Interviewer: The target is the sporulation initiation factor Spo0A C-terminal domain-containing protein from Bacillota.

Target sequence: MDDITSILFRLGITPNLKGFDSIKQGISLIIADKSKYHQITKSLYPDIAKITGSTPGRVERSIRYAISVAIRADYEDEMQKIIGITPYKCRITNSEFMFTVAQVIEEGRRNVCKN

Starting minibinder: MTKAERRVAQDAFDLIEANPNDPKARREKAEMLLEALVELEPEHEPILARIDSMSEEEVIAAVAFIRRKLA

Folding the sequences together gives this model.
Amino acid sequence: MDDITSILFRLGITPNLKGFDSIKQGISLIIADKSKYHQITKSLYPDIAKITGSTPGRVERSIRYAISVAIRADYEDEMQKIIGITPYKCRITNSEFMFTVAQVIEEGRRNVCKN
Amino acid sequence: MTKAERRVAQDAFDLIEANPNDPKARREKAEMLLEALVELEPEHEPILARIDSMSEEEVIAAVAFIRRKLA
């Protein structure tokens, strides 16, 4: 199980949600070229849609729904531990979520290399 | 529906009821509710496809419909 899938499972995002593949591809794209998507955030949804065979609008809505489910799935400390979000006070955008998770993954990969 | 999915739907209904004069918030939450319904019953995808063209009365009717389906 890859590290993206692993962290999504810990956050309550599972493959049965339509947004799962879209979030996974979005995180992969951000890791591959962060500057492209940081400067042109709207380009992320069309690129995800192309890979997953969907439309940008459906990508955006399905990601938003999946994140909303994840926030309600685990309101213990997991969300705060992993990405620094407090579930009972949280309103997070799709962009904030995916960029934060991507950064956590990148930091984890660098730490493994140091060890 | 999982427990988390029920909470998402209930929060959306609660926000709509708390803000009866905010059609923007109502439409935003109706979109969330339609996504929840389509996850359960994919045959309702055509309703979700029309959400952007719905009048405010149609959005209100859609919310009522979804409430009955998810009840």
């Amino acid at each position: 199980m890859d590290d993206i899938t692993s962290i999504l499972f810990r956050l309550g995002i599972t493959p049965n949600l339509k947004g799962f593949d879209s979030i996974k591809q979005g995180i992969s794209l951000i890791i591959a070229d962060k500057s492209k998507y940081h400067q042109i955030t709207k380009s992320l949804y069309p690129d995800i849609a192309k890979i997953t065979g969907s439309t940008p609008g459906r990508v955006e809505r399905s990601i938003r729904y999946a994140i909303s489910v994840a926030i309600r799935a685990d309101y213990e400390d997991e969300m705060q531990k992993i990405i620094g979000i407090t579930p009972y006070k949280c309103r997070i955008t799709n962009s904030e979520f995916m960029f934060t998770v991507a950064q956590v993954i990148e930091e984890g990969r660098r730490n493994v290399c140091k060890n | 529906m999982t427990k988390a999915e029920r909470r998402v739907a209930q929060d959306a209904f609660d926000l709509i009821e708390a803000n009866p004069n905010d059609p923007k918030a109502r439409r935003e939450k109706a979109e969330m509710l339609l996504e929840a319904l389509v996850e359960l019953e994919p045959e309702h995808e055509p309703i979700l496809a029309r959400i952007d063209s719905m009048s405010e009365e149609e959005v209100i009717a859609a919310v009522a419909f979804i409430r009955r389906k998810l009840a």

Designer: Every structure and binding effect discussed here is predicted, and none is measured.

Interviewer: The first round is p.Glu39Asp, in the binder's second helix. How does it do?

Designer: It ties with the starting design in silico, so that remains the incumbent. Glu39 hydrogen-bonds to the backbone of the target's Lys18 and rests against Lys18 and Tyr65. Aspartate, one carbon shorter, only grazes that patch, but keeping the negative charge may be enough.

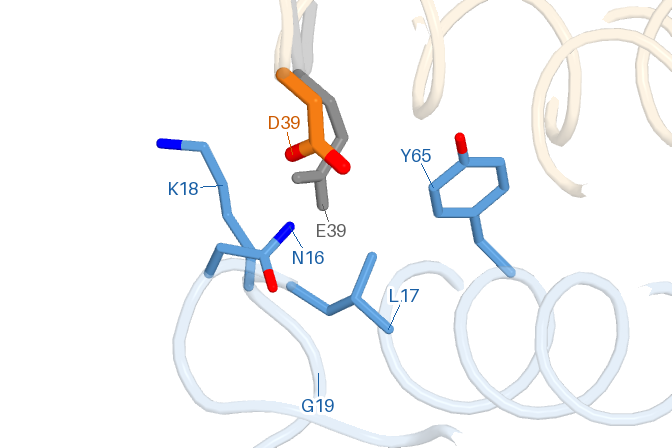
The p.Glu39Asp site, with the old side chain gray, the new one orange, and target Asn16, Leu17, Lys18, Gly19 and Tyr65 blue. These views use one predicted model apiece and draw its polar contacts as dashes; the text counts only contacts that most of the models share.

Interviewer: What about p.Val8Pro + p.Leu48Val?

Designer: The pair underperforms in silico. Val8, in the binder's first helix, nestles among target Tyr65, Ser68, Val69 and Arg72, while Leu48, in the third, skims target Arg61. The variant cannot be placed reliably. Proline may distort the helix, but the edits' effects are not separated.

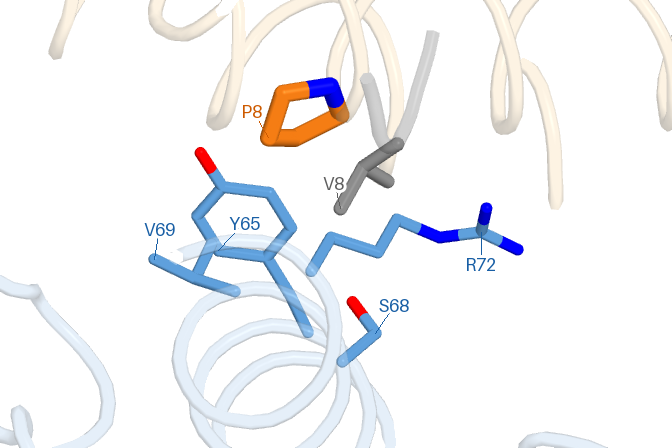
The p.Val8Pro site with target Tyr65, Ser68, Val69 and Arg72.

Interviewer: And p.Ala49Asp, in the third helix?

Designer: It outperforms the incumbent by a wide margin in silico and is carried forward. Alanine has no lasting contact, whereas aspartate forms a salt bridge with target Arg58. Matching that positive charge probably explains the gain.

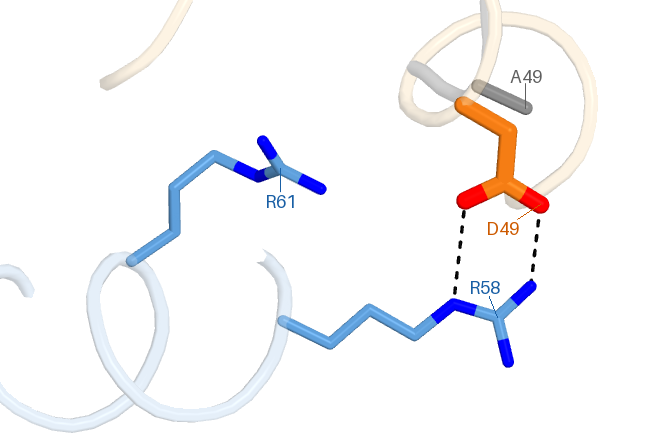
The p.Ala49Asp site with target Arg58 and Arg61.

Interviewer: What does p.Ile66Val do in the fourth helix?

Designer: In silico it greatly outperforms the incumbent, so it is kept alongside Asp49. Neither side chain steadily touches the target. Elsewhere, binder Glu28 gains a salt bridge to target Arg91, and binder Glu39 loses contact with target Leu17. The smaller residue might shift the helices, but the contacts give no direct explanation.

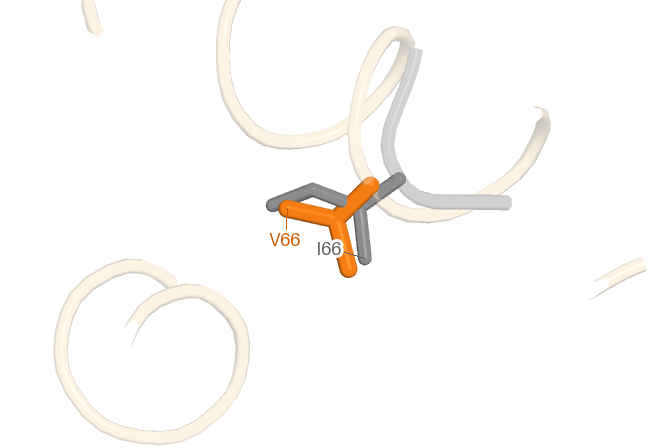
The p.Ile66Val site, with no target residue near enough to draw.

Interviewer: How does p.Val8Glu fare?

Designer: It underperforms badly in silico. Valine's snug fit against the target helix gives way to an uncertain binding arrangement. Although target Arg72 is nearby, this spot is probably too sheltered for a carboxylate, which is costly to remove from water.

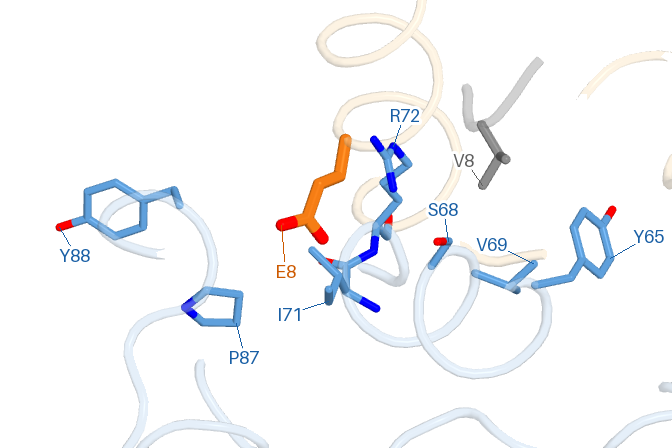
The p.Val8Glu variant overlaid on the earlier pose, with target Tyr65, Ser68, Val69, Ile71, Arg72, Pro87 and Tyr88.

Interviewer: And p.Val8Asn?

Designer: That underperforms the incumbent in silico. Asparagine hydrogen-bonds to target Ser68 and still meets Arg72, but lets go of Tyr65 and Val69. Other contacts shift too, bringing binder Arg7 near the like charge of target Arg72. The new polar interactions apparently do not repay the lost nonpolar contact.

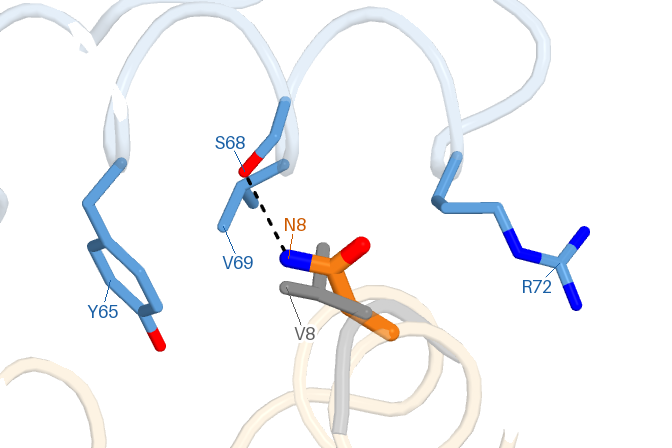
The p.Val8Asn site with target Tyr65, Ser68, Val69 and Arg72.

Interviewer: What happens with p.Val8Phe?

Designer: It comes out level in silico, and valine stays. The ring keeps target Tyr65, Ser68 and Arg72 but not Val69, while binder Glu5 gains a hydrogen bond to that tyrosine. The site seems to accept a larger hydrophobic group without rewarding it.

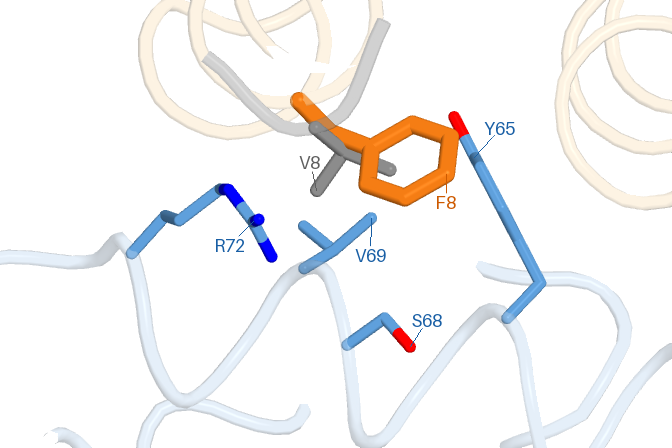
The p.Val8Phe site with target Tyr65, Ser68, Val69 and Arg72.

Interviewer: One turn along that helix, what about p.Asp11Glu?

Designer: The result in silico is a draw, so Asp11 remains. Either acid lies against target Arg72 and forms a salt bridge with it. The flexible arginine presumably accommodates both lengths.

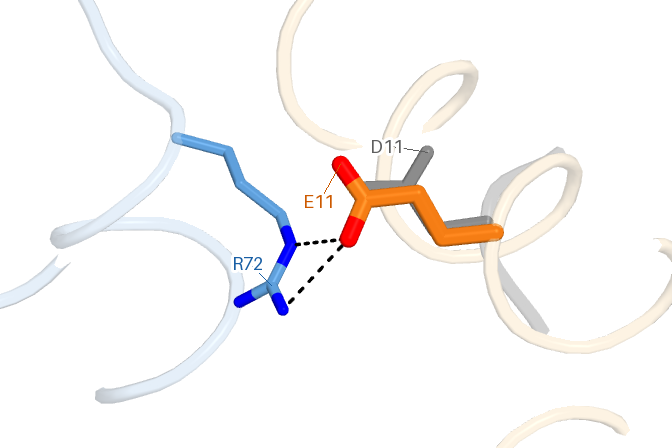
The p.Asp11Glu site with target Arg72.

Interviewer: How does the round with p.Glu39Leu go?

Designer: The variant underperforms heavily in silico. Leucine keeps target Tyr65 but loses Lys18, including the backbone hydrogen bond. Binder Glu28 and Glu35 also lose contacts, though binder Asp52 gains a salt bridge to target Arg61. Since aspartate is tolerated at 39, losing the acid may matter more than losing that hydrogen bond.

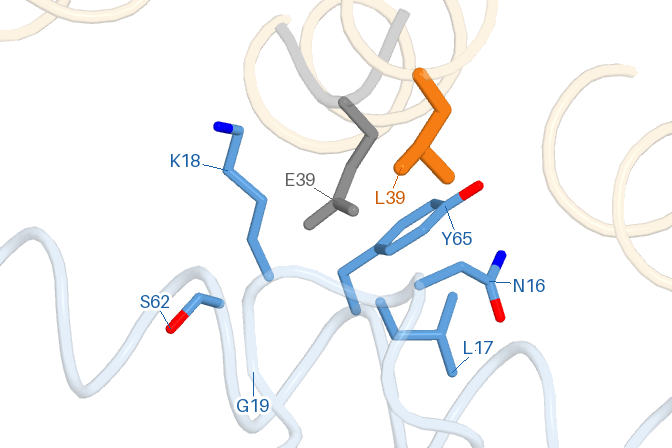
The p.Glu39Leu site with target Asn16, Leu17, Lys18, Gly19, Ser62 and Tyr65.

Interviewer: And p.Glu39Trp?

Designer: It also underperforms by a large margin in silico. Tryptophan spreads over the target loop at Asn16, Leu17 and Lys18, giving up Tyr65 and the hydrogen bond, while binder Val38 loses that lysine. Covering the loop appears to be no substitute for an acid beside it.

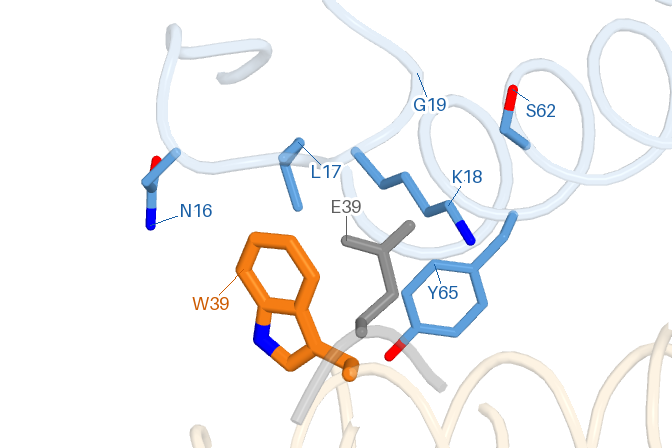
The p.Glu39Trp site with target Asn16, Leu17, Lys18, Gly19, Ser62 and Tyr65.

Interviewer: What comes of p.Glu45Gln, in the third helix?

Designer: In silico it severely underperforms the incumbent. Glu45 forms salt bridges with target Lys18 and Arg58, which a neutral amide cannot do. The variant has no dependable placement, however, so the cause is uncertain.

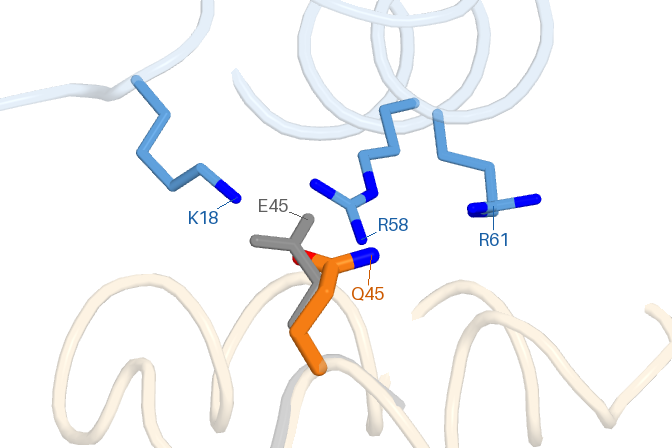
The p.Glu45Gln variant overlaid on the earlier pose, with target Lys18, Arg58 and Arg61.

Interviewer: And p.Glu45Ser?

Designer: It matches the incumbent in silico and is not adopted. Serine only brushes target Lys18 and Arg58, while binder Glu31 gains a possibly compensating salt bridge to target Arg61. Charge at 45 therefore looks dispensable, leaving the glutamine result unexplained.

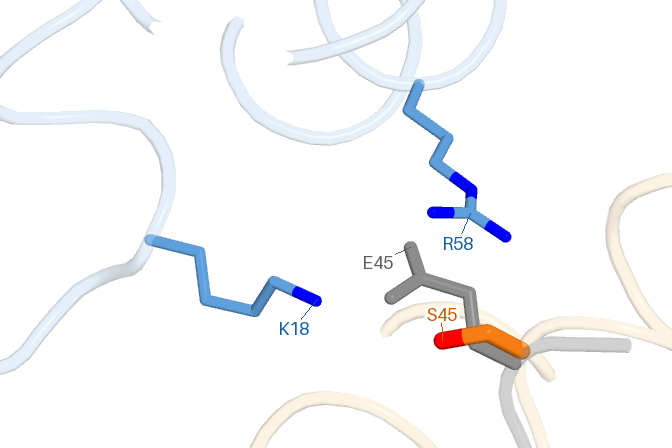
The p.Glu45Ser site with target Lys18 and Arg58.

Interviewer: What about p.Ala4Glu + p.Leu48Phe?

Designer: Together they underperform sharply in silico. In the incumbent, Ala4 of the first helix sits against target Arg72 and Ala73, and Leu48 leans on target Arg61. No trustworthy complex emerges for the variant. Either larger residue could crowd the interface.

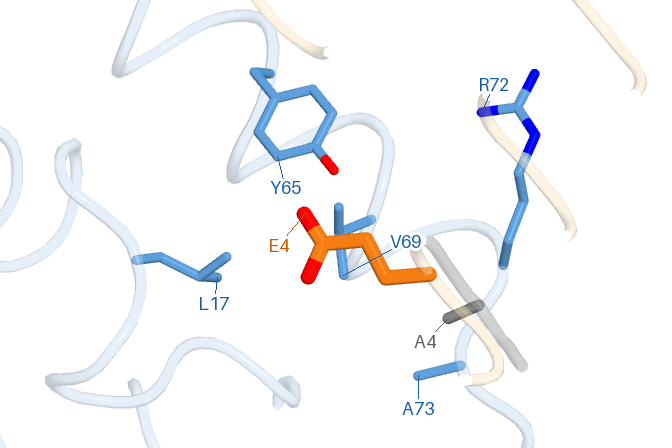
The p.Ala4Glu site overlaid on the earlier pose, with target Leu17, Tyr65, Val69, Arg72 and Ala73.

Interviewer: And p.Ala4Asn + p.Glu5Met?

Designer: This pair, too, greatly underperforms in silico. It alters both the alanine beside target Arg72 and Ala73 and the glutamate touching target Val69, and the binder's position becomes uncertain. Limited room at position 4 would fit both rounds, though neither isolates it.

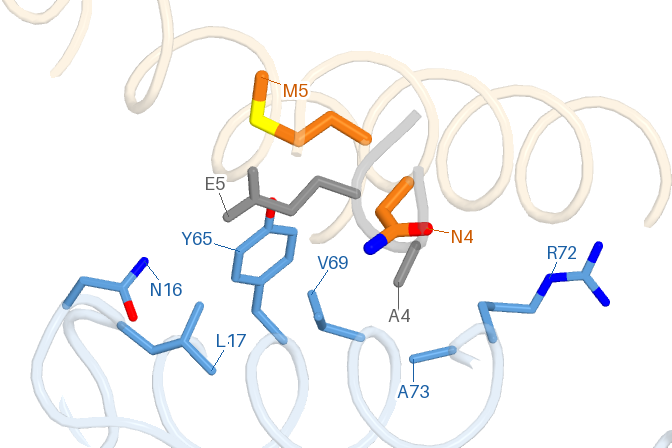
The p.Ala4Asn + p.Glu5Met sites with target Asn16, Leu17, Tyr65, Val69, Arg72 and Ala73.

Interviewer: In the second helix, how does p.Glu35Asp do?

Designer: It underperforms by a long way in silico. Glu35 stretches across target Arg61, Ser62 and Tyr65, but aspartate reaches only the tyrosine. Salt bridges from binder Glu28 to target Arg91 and binder Glu45 to target Lys18 also vanish. The charge is unchanged, which points to length.

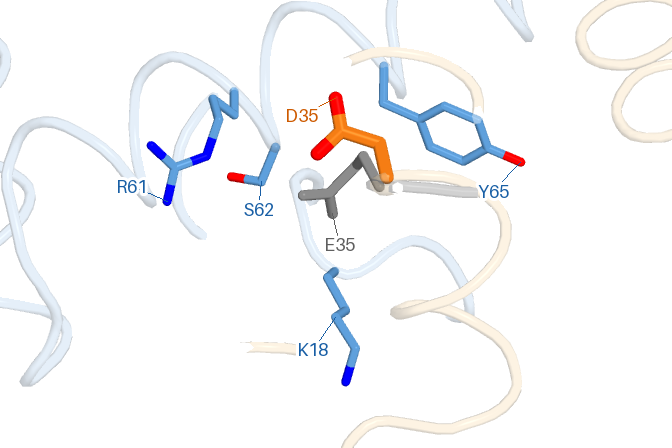
The p.Glu35Asp site with target Lys18, Arg61, Ser62 and Tyr65.

Interviewer: What about p.Glu35Tyr?

Designer: Tyrosine underperforms badly in silico. It keeps glutamate's partners and adds target Lys18, but binder Glu39 no longer rests against that lysine, nor binder Glu45 against target Arg58, and binder Glu28 loses its salt bridge. The ring's bulk may unsettle the surrounding fit.

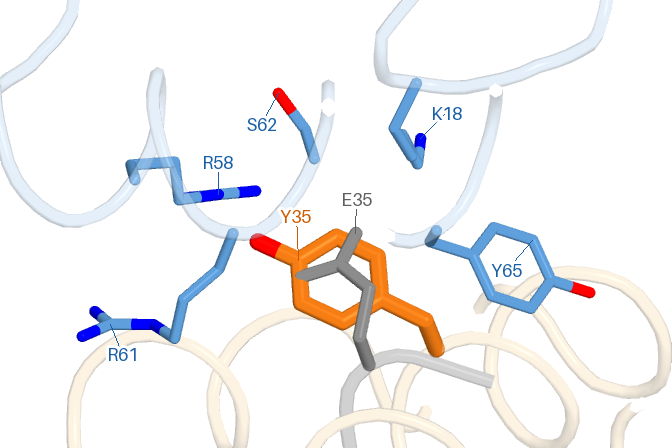
The p.Glu35Tyr site with target Lys18, Arg58, Arg61, Ser62 and Tyr65.

Interviewer: And p.Glu35Gln + p.Ala71Ser?

Designer: The pair outperforms the incumbent in silico, and both edits are kept. Glutamine, about as long as glutamate, preserves contact with target Arg61, Ser62 and Tyr65. Binder Glu5 gains a hydrogen bond to that tyrosine, although binder Glu45 loses its bridge to target Lys18 and binder Arg7 nears the positive charge of target Arg72. Residue 71, at the binder's end, has no stable contact before or after. That makes glutamine the more obvious candidate, but the credit belongs to the pair.

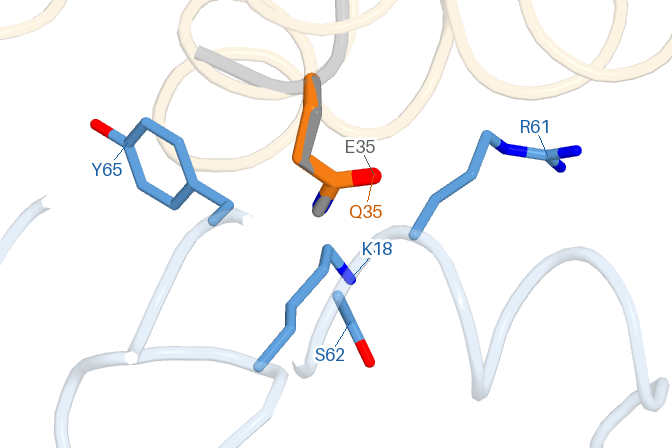
The p.Glu35Gln site with target Lys18, Arg61, Ser62 and Tyr65.

Interviewer: What does p.Asp22Asn do?

Designer: It makes no appreciable difference in silico, so the incumbent stands. Neither residue in this binder loop engages the target, which probably explains why the charge matters little.

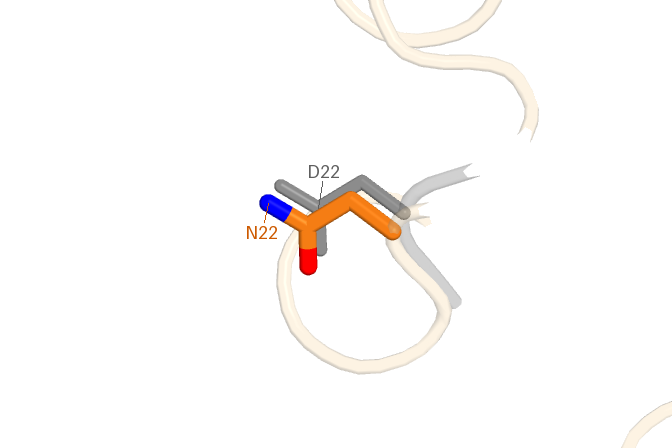
The p.Asp22Asn site, with no target residue near enough to draw.

Interviewer: How about p.Val8Ser?

Designer: In silico it underperforms steeply. Of valine's contacts with target Tyr65, Ser68, Val69 and Arg72, serine retains only a faint touch on the arginine. Binder Met32 also loses target Ser68, and binder Pro42 loses target Lys18. Serine seems too small and polar for the site.

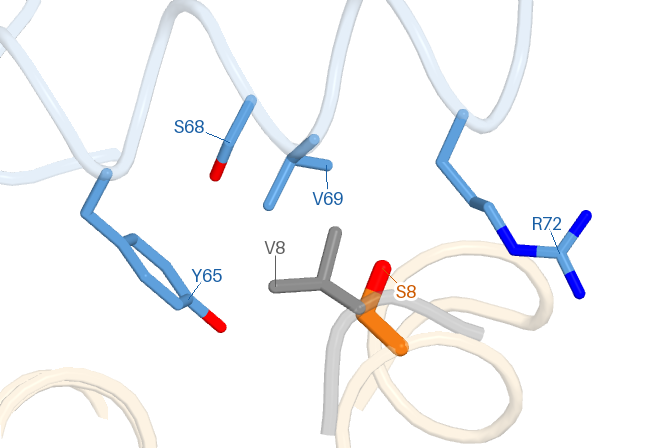
The p.Val8Ser site with target Tyr65, Ser68, Val69 and Arg72.

Interviewer: Which design is best overall?

Designer: The one carrying p.Glu35Gln + p.Ala49Asp + p.Ile66Val + p.Ala71Ser. It far outperforms the start in silico, with a confidently predicted interface.

Its sequence: MTKAERRVAQDAFDLIEANPNDPKARREKAEMLLQALVELEPEHEPILDRIDSMSEEEVIAAVAFVRRKLS

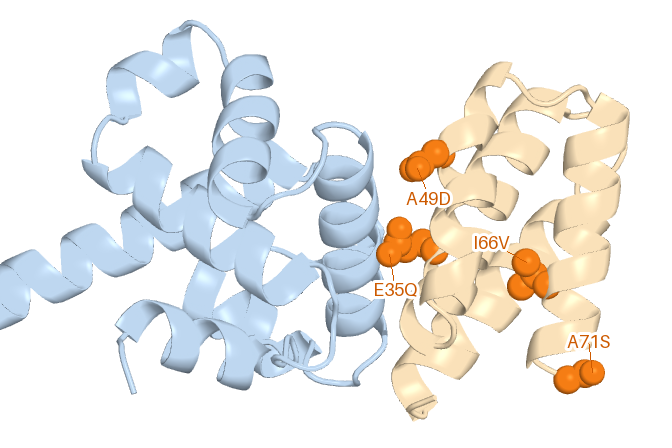
The whole final complex, target pale blue and binder pale orange, with side chains that differ from the start as orange spheres.

Interviewer: So what does this target want from a binder?

Designer: The predictions favor a nonpolar center bordered by acids. Binder Val8, Met32 and Ala36 cover the target helix around Tyr65. Around them, binder Asp11 pairs with target Arg72, Glu28 with target Arg91, Glu31 with target Arg64, and Asp49 with target Arg58 and Arg61.

On the binder, they favor a hydrophobic residue at 8, an acid at 49, and either acid at 11 and 39. Position 35 suits the reach of glutamate or glutamine, position 45 accepts glutamate or serine, and position 4 is probably best kept small. Valine is preferred to isoleucine at 66, away from the interface. The predictions argue against polar or charged residues at 8, hydrophobic replacements at 39, shorter or much bulkier side chains at 35, and glutamine at 45.